# Side-chain substitutions in a minibinder against a DUF2442 domain-containing protein

The target was a DUF2442 domain-containing protein, or possibly one domain of it: MFARKIRVEYDDNGRTSPCPLKWLDSFSMRNFTNATVFDDTLPLADGQMEIGSSVPLDQLKSAMEDWFRRKGYLPKDSHLSLAENETAQQTTSQ

The starting design was a helical minibinder of 94 residues: SKKEQRRKALELKRRMKRMYKDVKAQGDEKLEDLYEEFVAAFVDALQNGFSPKDVEEVKKSYRELMKEAKKHGKKLERKIEKILEEFEKIAAMS

Co-folded model of the target and the binder:
């Protein structure tokens, strides 16, 4: 199994909530001229995305936070939490 | 099966995401907006299980998109047409 699956959550007034699929789609399906590093993302459901093996999570988190703040979805002082899900062929080096 | 339908729909979503480069290259903001609406209708259909209402919304958005797309040549038209053809195959799997 190749795909990296991640959970994408946000701080919702002290609670951790899954980012709605519409937020994830607004980011992932937007037109990324010359930004190929994020072409390899696919939202699956609320709080869940499939990403390519080469997608840098720190850069993805920052880009998503910037976009969601610009869209008015995410307050400026709130942050996302990205965590990899385990797969059947997971590596032990994390 | 429903699992196979979902798998194929996610593959099509990935293909539709890659198509944004071709759409943006045309330099037509109206075309970009219509393509985004077409993608949004497809995403709703995926989330809602391809009901007849969802399917009709995708076809409606397709027709509006194609009115604008034909201004940009047959290559673009054919690419969008193939996406709808695959969508119809996937919807018929229900």
């Amino acid at each position: 199994m190749f795909a990296r699956k991640i959970r994408v959550e946000y701080d919702d007034n002290g609670r951790t909530s899954p980012c709605p699929l519409k937020w994830l789609d607004s980011f992932s399906m937007r037109n990324f001229t010359n930004a190929t590093v994020f072409d390899d993302t696919l939202p699956l459901a609320d709080g869940q995305m499939e990403i390519g093996s080469s997608v840098p999570l720190d850069q993805l988190k920052s880009a998503m936070e910037d976009w969601f703040r610009r869209k008015g979805y995410l307050p400026k002082d709130s942050h996302l939490s990205l965590a990899e899900n385990e797969t059947a062929q997971q590596t032990t080096s994390q | 099966s429903k699992k196979e339908q979902r798998r194929k729909a996610l593959e099509l979503k990935r293909r539709m995401k890659r198509m944004y480069k071709d759409v943006k290259a045309q330099g037509d903001e109206k075309l970009e907006d219509l393509y985004e609406e077409f993608v949004a209708a497809f995403v709703d259909a995926l989330q809602n299980g391809f009901s007849p209402k969802d399917v009709e919304e995708v076809k409606k958005s397709y027709r509006e998109l194609m009115k604008e797309a034909k201004k940009h040549g047959k290559k673009l038209e054919r690419k969008i047409e193939k996406i709808l053809e695959e969508f119809e195959k996937i919807a018929a799997m229900s």

The site combined a helical stretch of the target, including Leu21, Asp25, Met29 and Arg30, with a strand carrying Leu42, Pro43 and Leu44. It therefore mixed hydrophobic side chains with charges of both signs. The binder's first helix reached both parts, while its second helix lay against the helical stretch.

All structures and binding outcomes here were predicted from computed target–binder complexes, not measured. Substitutions always refer to the binder, and each variant was built from, and compared with, the best design so far.

## Leu10Val/Val43His

Predicted affinity was lower with Leu10Val/Val43His. Binder Leu10, in helix 1, had rested against target Leu42 and Leu44, and binder Val43, in helix 2, against target Asp25. The variant could not be placed reliably on the target. Valine has less reach than leucine, and histidine is bulkier and more polar than valine, so either change may have spoiled the fit. The starting design was kept.

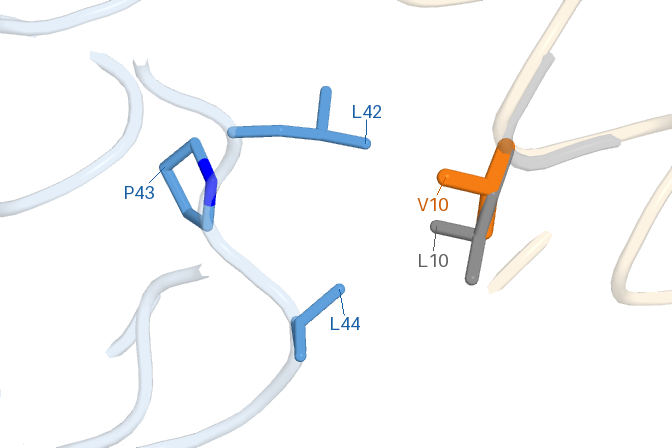
Leu10Val laid onto the earlier pose, with the old side chain in gray, the new one in orange, and target Leu42, Pro43 and Leu44 in blue. Dashes in these pictures mark polar contacts in a single prediction; the description keeps to bonds found in a majority of the models.

## Gln26Glu/Glu37Lys/Ala40Leu

Gln26Glu/Glu37Lys/Ala40Leu came out far ahead in the prediction, and all three substitutions were carried forward. Binder positions 26 and 37 made no consistent target contact before or after. In helix 2, Ala40 had made none either, but Leu40 reached target Lys22, whose long aliphatic stem can offer a leucine some nonpolar surface.

Elsewhere, binder Glu36 gained a hydrogen bond to target Ser26 and binder Tyr35 met target Met29, while the losses included binder Lys21's salt bridge to target Asp39. Leu40 offered the most direct explanation, but this variant could not separate it from the charge changes.

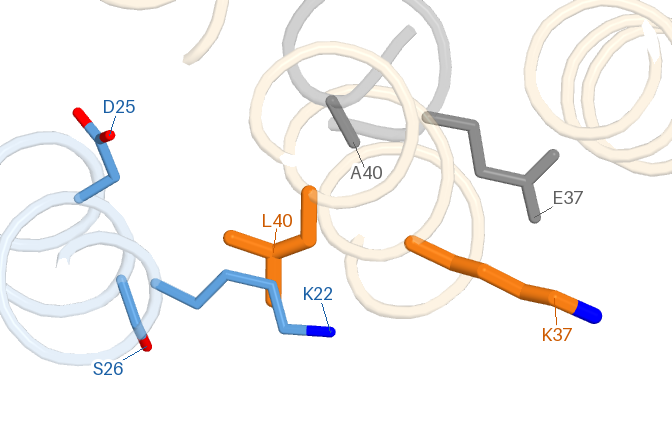
Ala40Leu and Glu37Lys, with target Lys22, Asp25 and Ser26.

## Glu36Asn

On its own, Glu36Asn was predicted to impair binding severely. From helix 2, binder Glu36 had formed salt bridges with target Arg30 and Lys71, hydrogen-bonded to Ser26 and touched Met29. With asparagine, no dependable binding mode emerged. A shorter, neutral amide cannot form salt bridges, which probably accounted for much of the loss.

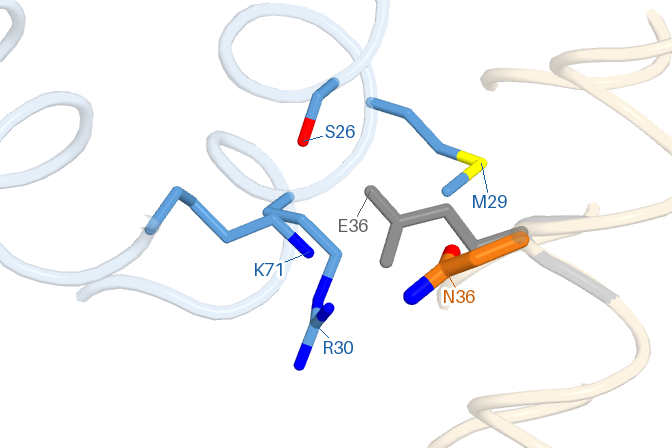
Glu36Asn laid onto the earlier pose, with target Ser26, Met29, Arg30 and Lys71.

## Lys13Leu/Val43Asn

The modelled interface deteriorated sharply with Lys13Leu/Val43Asn. Binder Lys13, in helix 1, had linked both parts of the site through a salt bridge to target Asp25 and a hydrogen bond to the backbone of target Pro43. Binder Val43 had nestled against target Leu21, Lys22 and Asp25. Leucine removed the charged amine and asparagine put a polar group at a packing position. Either could explain why the variant's placement became uncertain.

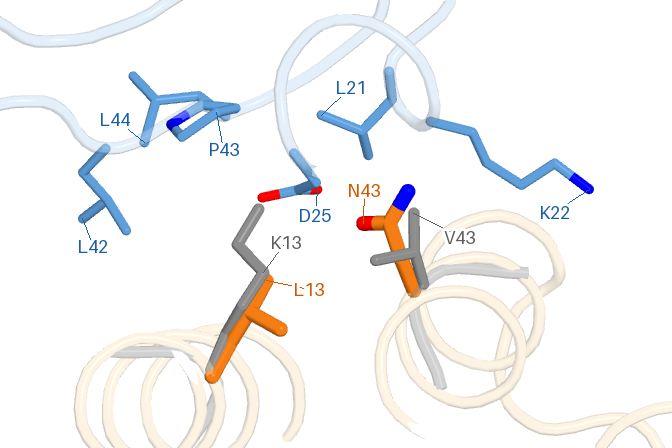
Lys13Leu and Val43Asn laid onto the earlier pose, with target Leu21, Lys22, Asp25 and Leu42 to Leu44.

## Lys13Leu

Lys13Leu alone also gave much lower predicted affinity. The complex again had no well-defined arrangement, so this substitution was enough to do the damage even with binder Val43 intact. Target Leu42 and Leu44 nearby might seem to invite a hydrophobic residue, but the amine's bonds to target Asp25 and the Pro43 backbone apparently mattered more.

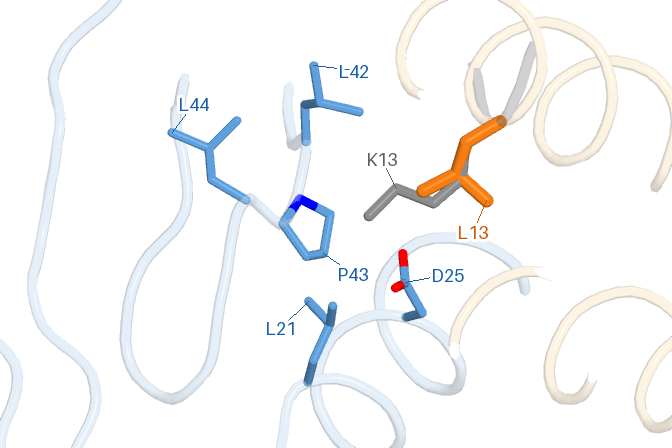
Lys13Leu laid onto the earlier pose, with target Leu21, Asp25, Leu42, Pro43 and Leu44.

## Lys24Leu/Glu32Tyr/Leu40Glu

Lys24Leu/Glu32Tyr/Leu40Glu fell far behind in the prediction. Binder Lys24 had only grazed target Thr33, whereas binder Glu32 had formed a salt bridge with target Arg30 and binder Leu40 had leaned on target Lys22. The new model was too uncertain to read contacts from. A glutamate at position 40 could in principle pair with that lysine, but any such benefit seemed outweighed by the loss of nonpolar contact, the Arg30 salt bridge, or both.

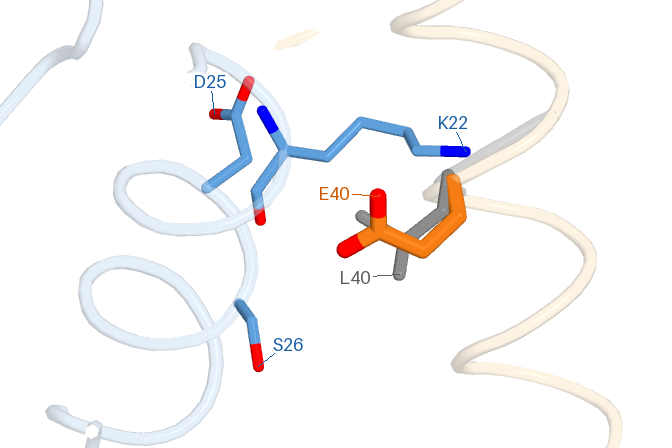
Leu40Glu laid onto the earlier pose, with target Lys22, Asp25 and Ser26.

## Lys21Arg/Leu40Ala

With Lys21Arg/Leu40Ala, predicted affinity was much lower. In helix 1, binder Lys21 had touched target Phe32, and Arg21 instead formed a salt bridge with target Asp40. Returning binder position 40 to alanine removed its contact with target Lys22.

The binder also shifted. Its Arg14 gained a salt bridge to target Glu50, but its Tyr20 lost contact with target Met29 and a hydrogen bond to Arg30, and its Glu32 no longer paired with that arginine. New salt bridges thus did not guarantee a better design. The result fitted a useful role for Leu40, although Arg21 may have contributed to the decline.

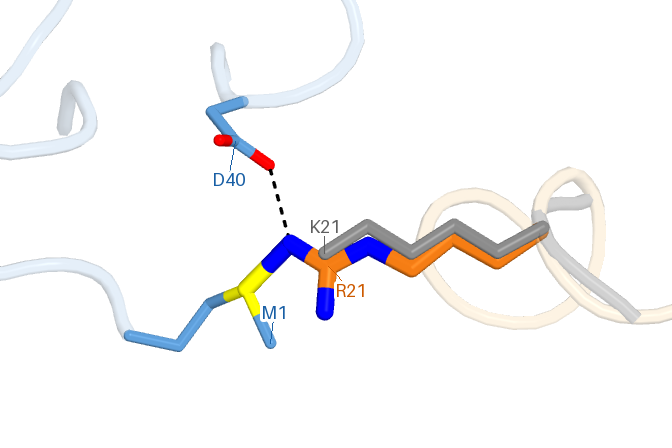
Lys21Arg with the old binder laid onto the new pose, beside target Met1 and Asp40.

## Lys13Ala/Tyr35Gly/Gln47Ile

Lys13Ala/Tyr35Gly/Gln47Ile was predicted to impair binding greatly. Alanine could not reproduce binder Lys13's bonds to target Asp25 and Pro43. Glycine removed the ring that had lain against target Met29, and may also have destabilized helix 2. Isoleucine lacked the amide through which binder Gln47, beside target Leu21, had hydrogen-bonded to target Asp46. No credible complex resulted, and the three effects could not be separated.

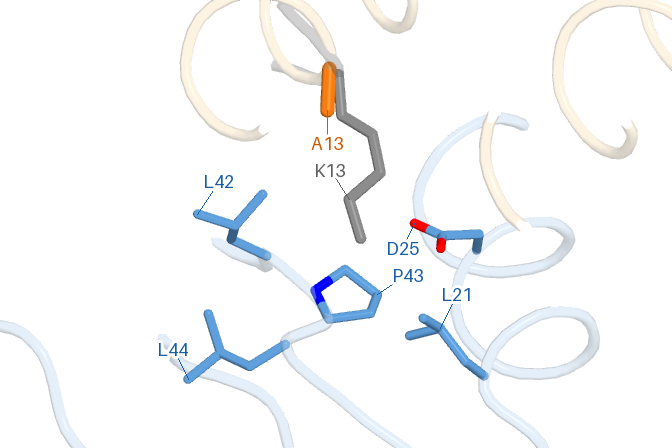
Lys13Ala laid onto the earlier pose, with target Leu21, Asp25 and Leu42 to Leu44.

## Glu36Gln/Leu40Lys

A large deterioration of the modelled interface followed Glu36Gln/Leu40Lys, leaving the binder's position unresolved. Glutamine kept the length of binder Glu36 but not the charge that had paired with target Arg30 and Lys71. Lysine put a positive charge where binder Leu40 had met target Lys22. Both changes made helix 2 more positive opposite basic target residues, a plausible electrostatic mismatch.

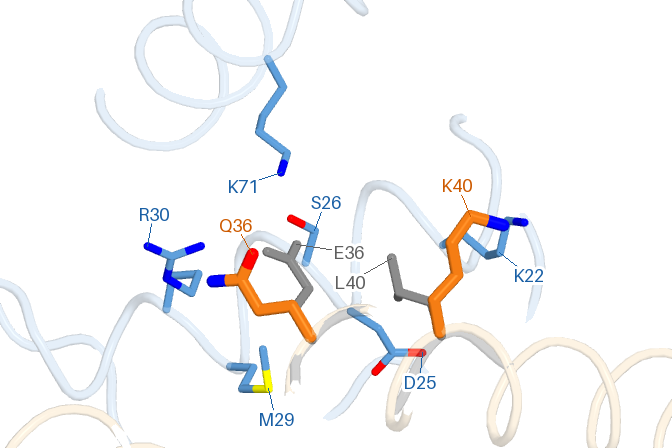
Glu36Gln and Leu40Lys laid onto the earlier pose, with target Lys22, Ser26, Met29, Arg30 and Lys71.

## Arg6Ile/Arg18Met/Glu36Val

The prediction put Arg6Ile/Arg18Met/Glu36Val far behind the best design so far. Binder Arg6 had hydrogen-bonded to the backbone of target Leu44, while binder Arg18 had no regular partner on the target. The variant found no convincing orientation. Valine could make none of binder Glu36's polar interactions, making it a likely cause, though losing the Arg6 bond may have added to the cost.

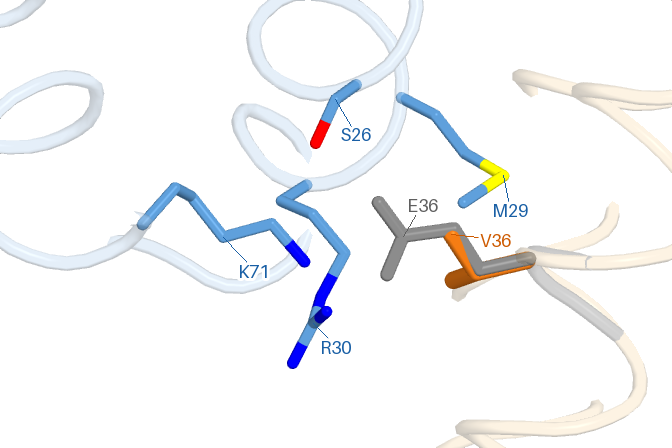
Glu36Val laid onto the earlier pose, with target Ser26, Met29, Arg30 and Lys71.

## Leu10Gln/Arg14Gly/Glu36Asp

Predicted affinity dropped steeply with Leu10Gln/Arg14Gly/Glu36Asp. Binder Leu10 and Arg14 had covered target Leu44 and Leu42, respectively, and the variant gave no trustworthy contacts to compare. Aspartate kept the charge at binder position 36 but, being a methylene shorter, may not have spanned target Arg30 and Lys71. Because the contacts with the strand were altered too, this did not establish that aspartate alone would fail.

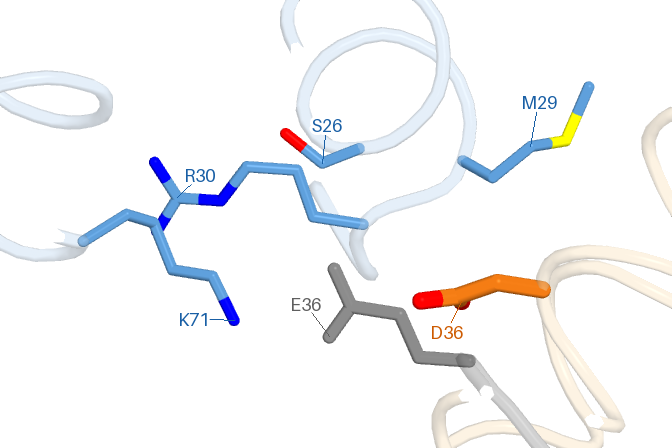
Glu36Asp, with target Ser26, Met29, Arg30 and Lys71.

## Leu40Asp/Val43Phe

Leu40Asp/Val43Phe was expected to impair binding heavily. Binder Leu40 and Val43, a helical turn apart, had together covered target Leu21, Lys22 and Asp25. Aspartate offers little nonpolar surface, and phenylalanine may have been too large for the space valine filled. These remained inferences, since the variant did not dock in any reliable way.

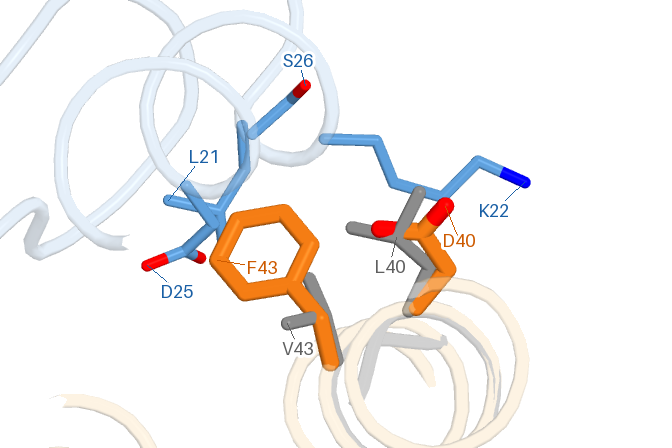
Val43Phe and Leu40Asp laid onto the earlier pose, with target Leu21, Lys22, Asp25 and Ser26.

## Tyr20Gln/Gln47Ile

Tyr20Gln/Gln47Ile came out behind in the prediction. Binder Tyr20 had lain across target Met29 and Arg30 and hydrogen-bonded to the arginine. Gln20 still touched both and bonded to their backbone. Binder Ile47 kept the contact with target Leu21 but lost the hydrogen bond to target Asp46.

Other contacts rearranged: binder Arg14 paired with target Glu50, while binder Glu32 lost its salt bridge to target Arg30 and binder Glu36 its bond to target Ser26. The gains apparently did not cover the losses, and neither substitution was kept.

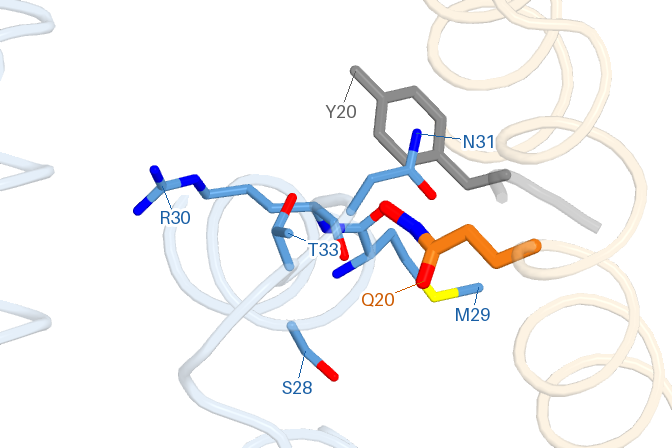
Tyr20Gln, with target Ser28, Met29, Arg30, Asn31 and Thr33.

## Val39Leu

Val39Leu was predicted to improve binding and was carried forward. Binder Val39, in helix 2, had touched target Met29, and leucine kept that contact while extending to target Asp25. As a single substitution, it could be credited with the gain. The longer side chain probably filled the space between the helices better, and leucine's greater helix propensity may also have helped.

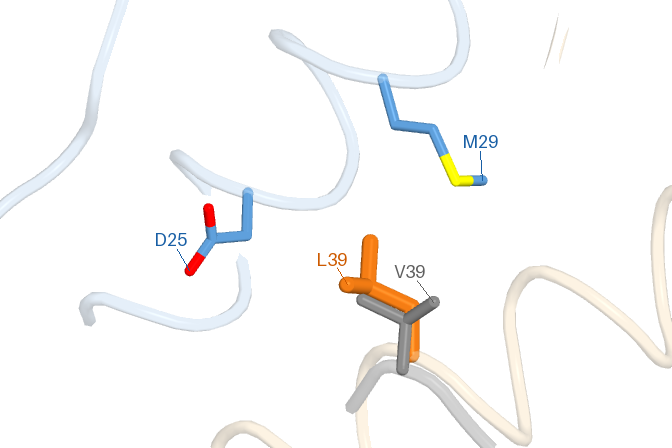
Val39Leu, with target Asp25 and Met29.

## Lys17Glu/Pro52Lys

Predicted affinity was higher with Lys17Glu/Pro52Lys, which became the best design so far. In helix 1, binder Lys17 had touched target Ser28 and Met29, with hydrogen bonds to Ser28 and the Thr41 backbone. Glu17 kept the Ser28 bond and Met29 contact, lost the Thr41 bond, and settled against target Asp25, bringing like charges close together.

That pairing is normally unfavorable, so the contacts did not readily explain the gain. Binder position 52, in helix 3, had no persistent target contact with either residue. Replacing proline might have benefited that helix, but neither substitution was tested alone.

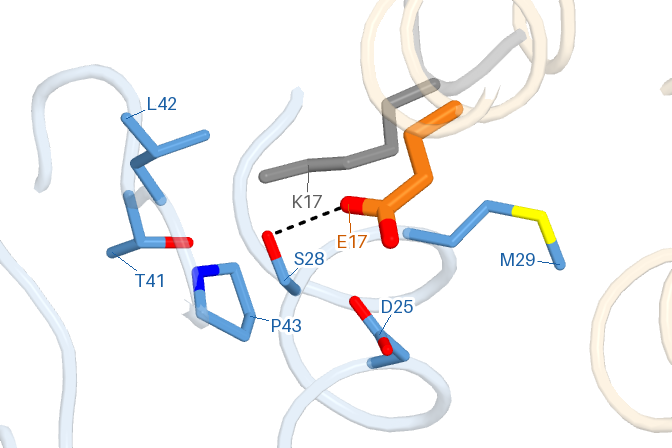
Lys17Glu, with target Asp25, Ser28, Met29 and Thr41 to Pro43.

## Asp44Gly/Gln47His

With Asp44Gly/Gln47His, the modelled interface deteriorated greatly. Binder Asp44 had formed a salt bridge with target Lys22, and binder Gln47 had contacted target Leu21 and hydrogen-bonded to target Asp46. The variant had no clear placement. Glycine removed the charge and may have loosened helix 2, while histidine's rigid ring may not have matched glutamine's bonding geometry.

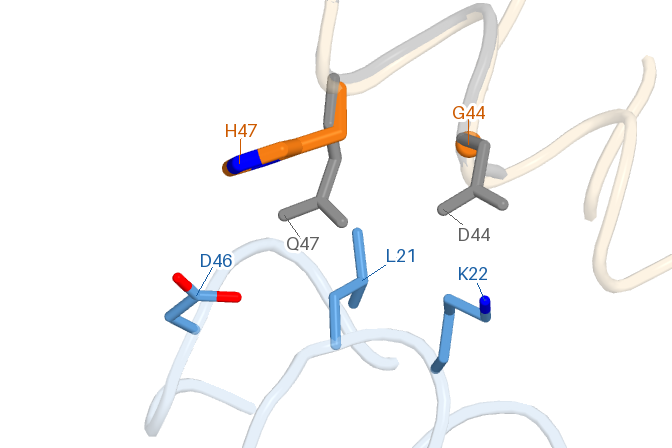
Gln47His and Asp44Gly laid onto the earlier pose, with target Leu21, Lys22 and Asp46.

## Glu17Asn

Glu17Asn lowered predicted affinity and was not kept. Asparagine replaced the like-charge approach to target Asp25 with a hydrogen bond, and bonded to the backbone of target Met29 while still touching that residue. It gave up the hydrogen bond to target Ser28 and the packing against Asp25. Glutamate's longer reach may have mattered, though the contacts did not settle this. Relieving an apparent repulsion was not enough to improve the prediction.

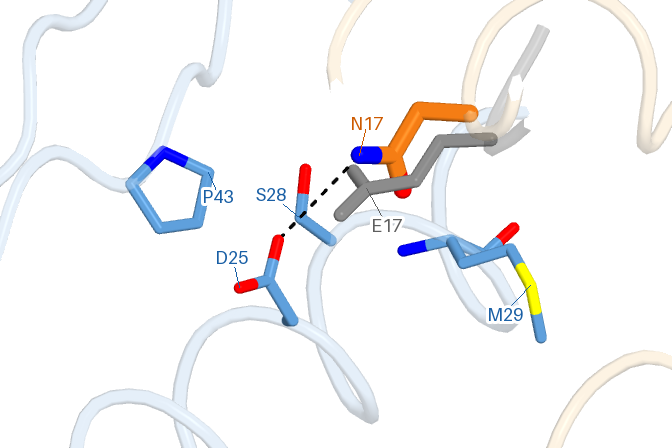
Glu17Asn, with target Asp25, Ser28, Met29 and Pro43.

## The final design

The best design overall carried Lys17Glu/Gln26Glu/Glu37Lys/Val39Leu/Ala40Leu/Pro52Lys. Its interface was modelled with confidence, and its predicted affinity was far higher than that of the start.

Its sequence was: SKKEQRRKALELKRRMERMYKDVKAEGDEKLEDLYEKFLLAFVDALQNGFSKKDVEEVKKSYRELMKEAKKHGKKLERKIEKILEEFEKIAAMS

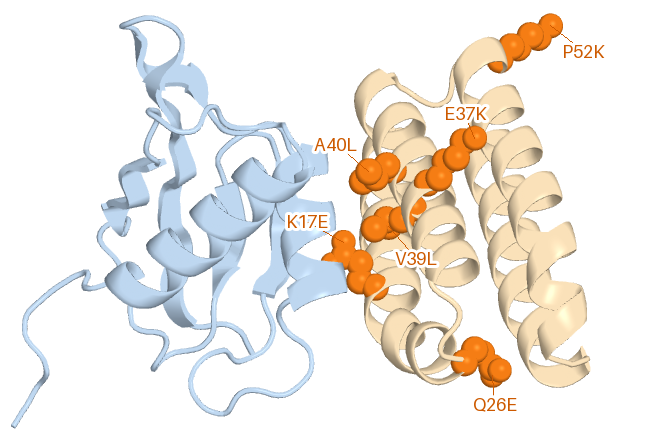
The whole final complex, with the target in pale blue, the binder in pale orange, and side chains that differ from the start as orange spheres.

## What this target wants from a binder

The predictions favored charged anchors at binder positions 13 and 36, each supported by a single substitution. Position 13 called for lysine, reaching target Asp25 and the Pro43 backbone. Position 36 called for glutamate, reaching target Ser26, Arg30 and Lys71, with binder Glu32 and Asp33 also pairing with Arg30 in the final model.

Along helix 2, they favored aliphatic side chains: binder Leu39 against target Asp25 and Met29, Leu40 against target Lys22, and a compact Val43 beside target Leu21. On less direct evidence, they also favored keeping the binder's aromatic Tyr20 and Tyr35 around target Met29, its Asp44 opposite target Lys22, and its Gln47 by target Asp46. At binder position 17, glutamate was preferred to asparagine despite the neighboring negative charge.

The changes to avoid, by these predictions, were neutralizing either anchor, putting alanine or a charge at position 40, and placing a polar or bulky residue at position 43. Variants with glycine in the contacting helices also fared very poorly. Apart from those about the anchors, these warnings rested on combined substitutions and so were less certain.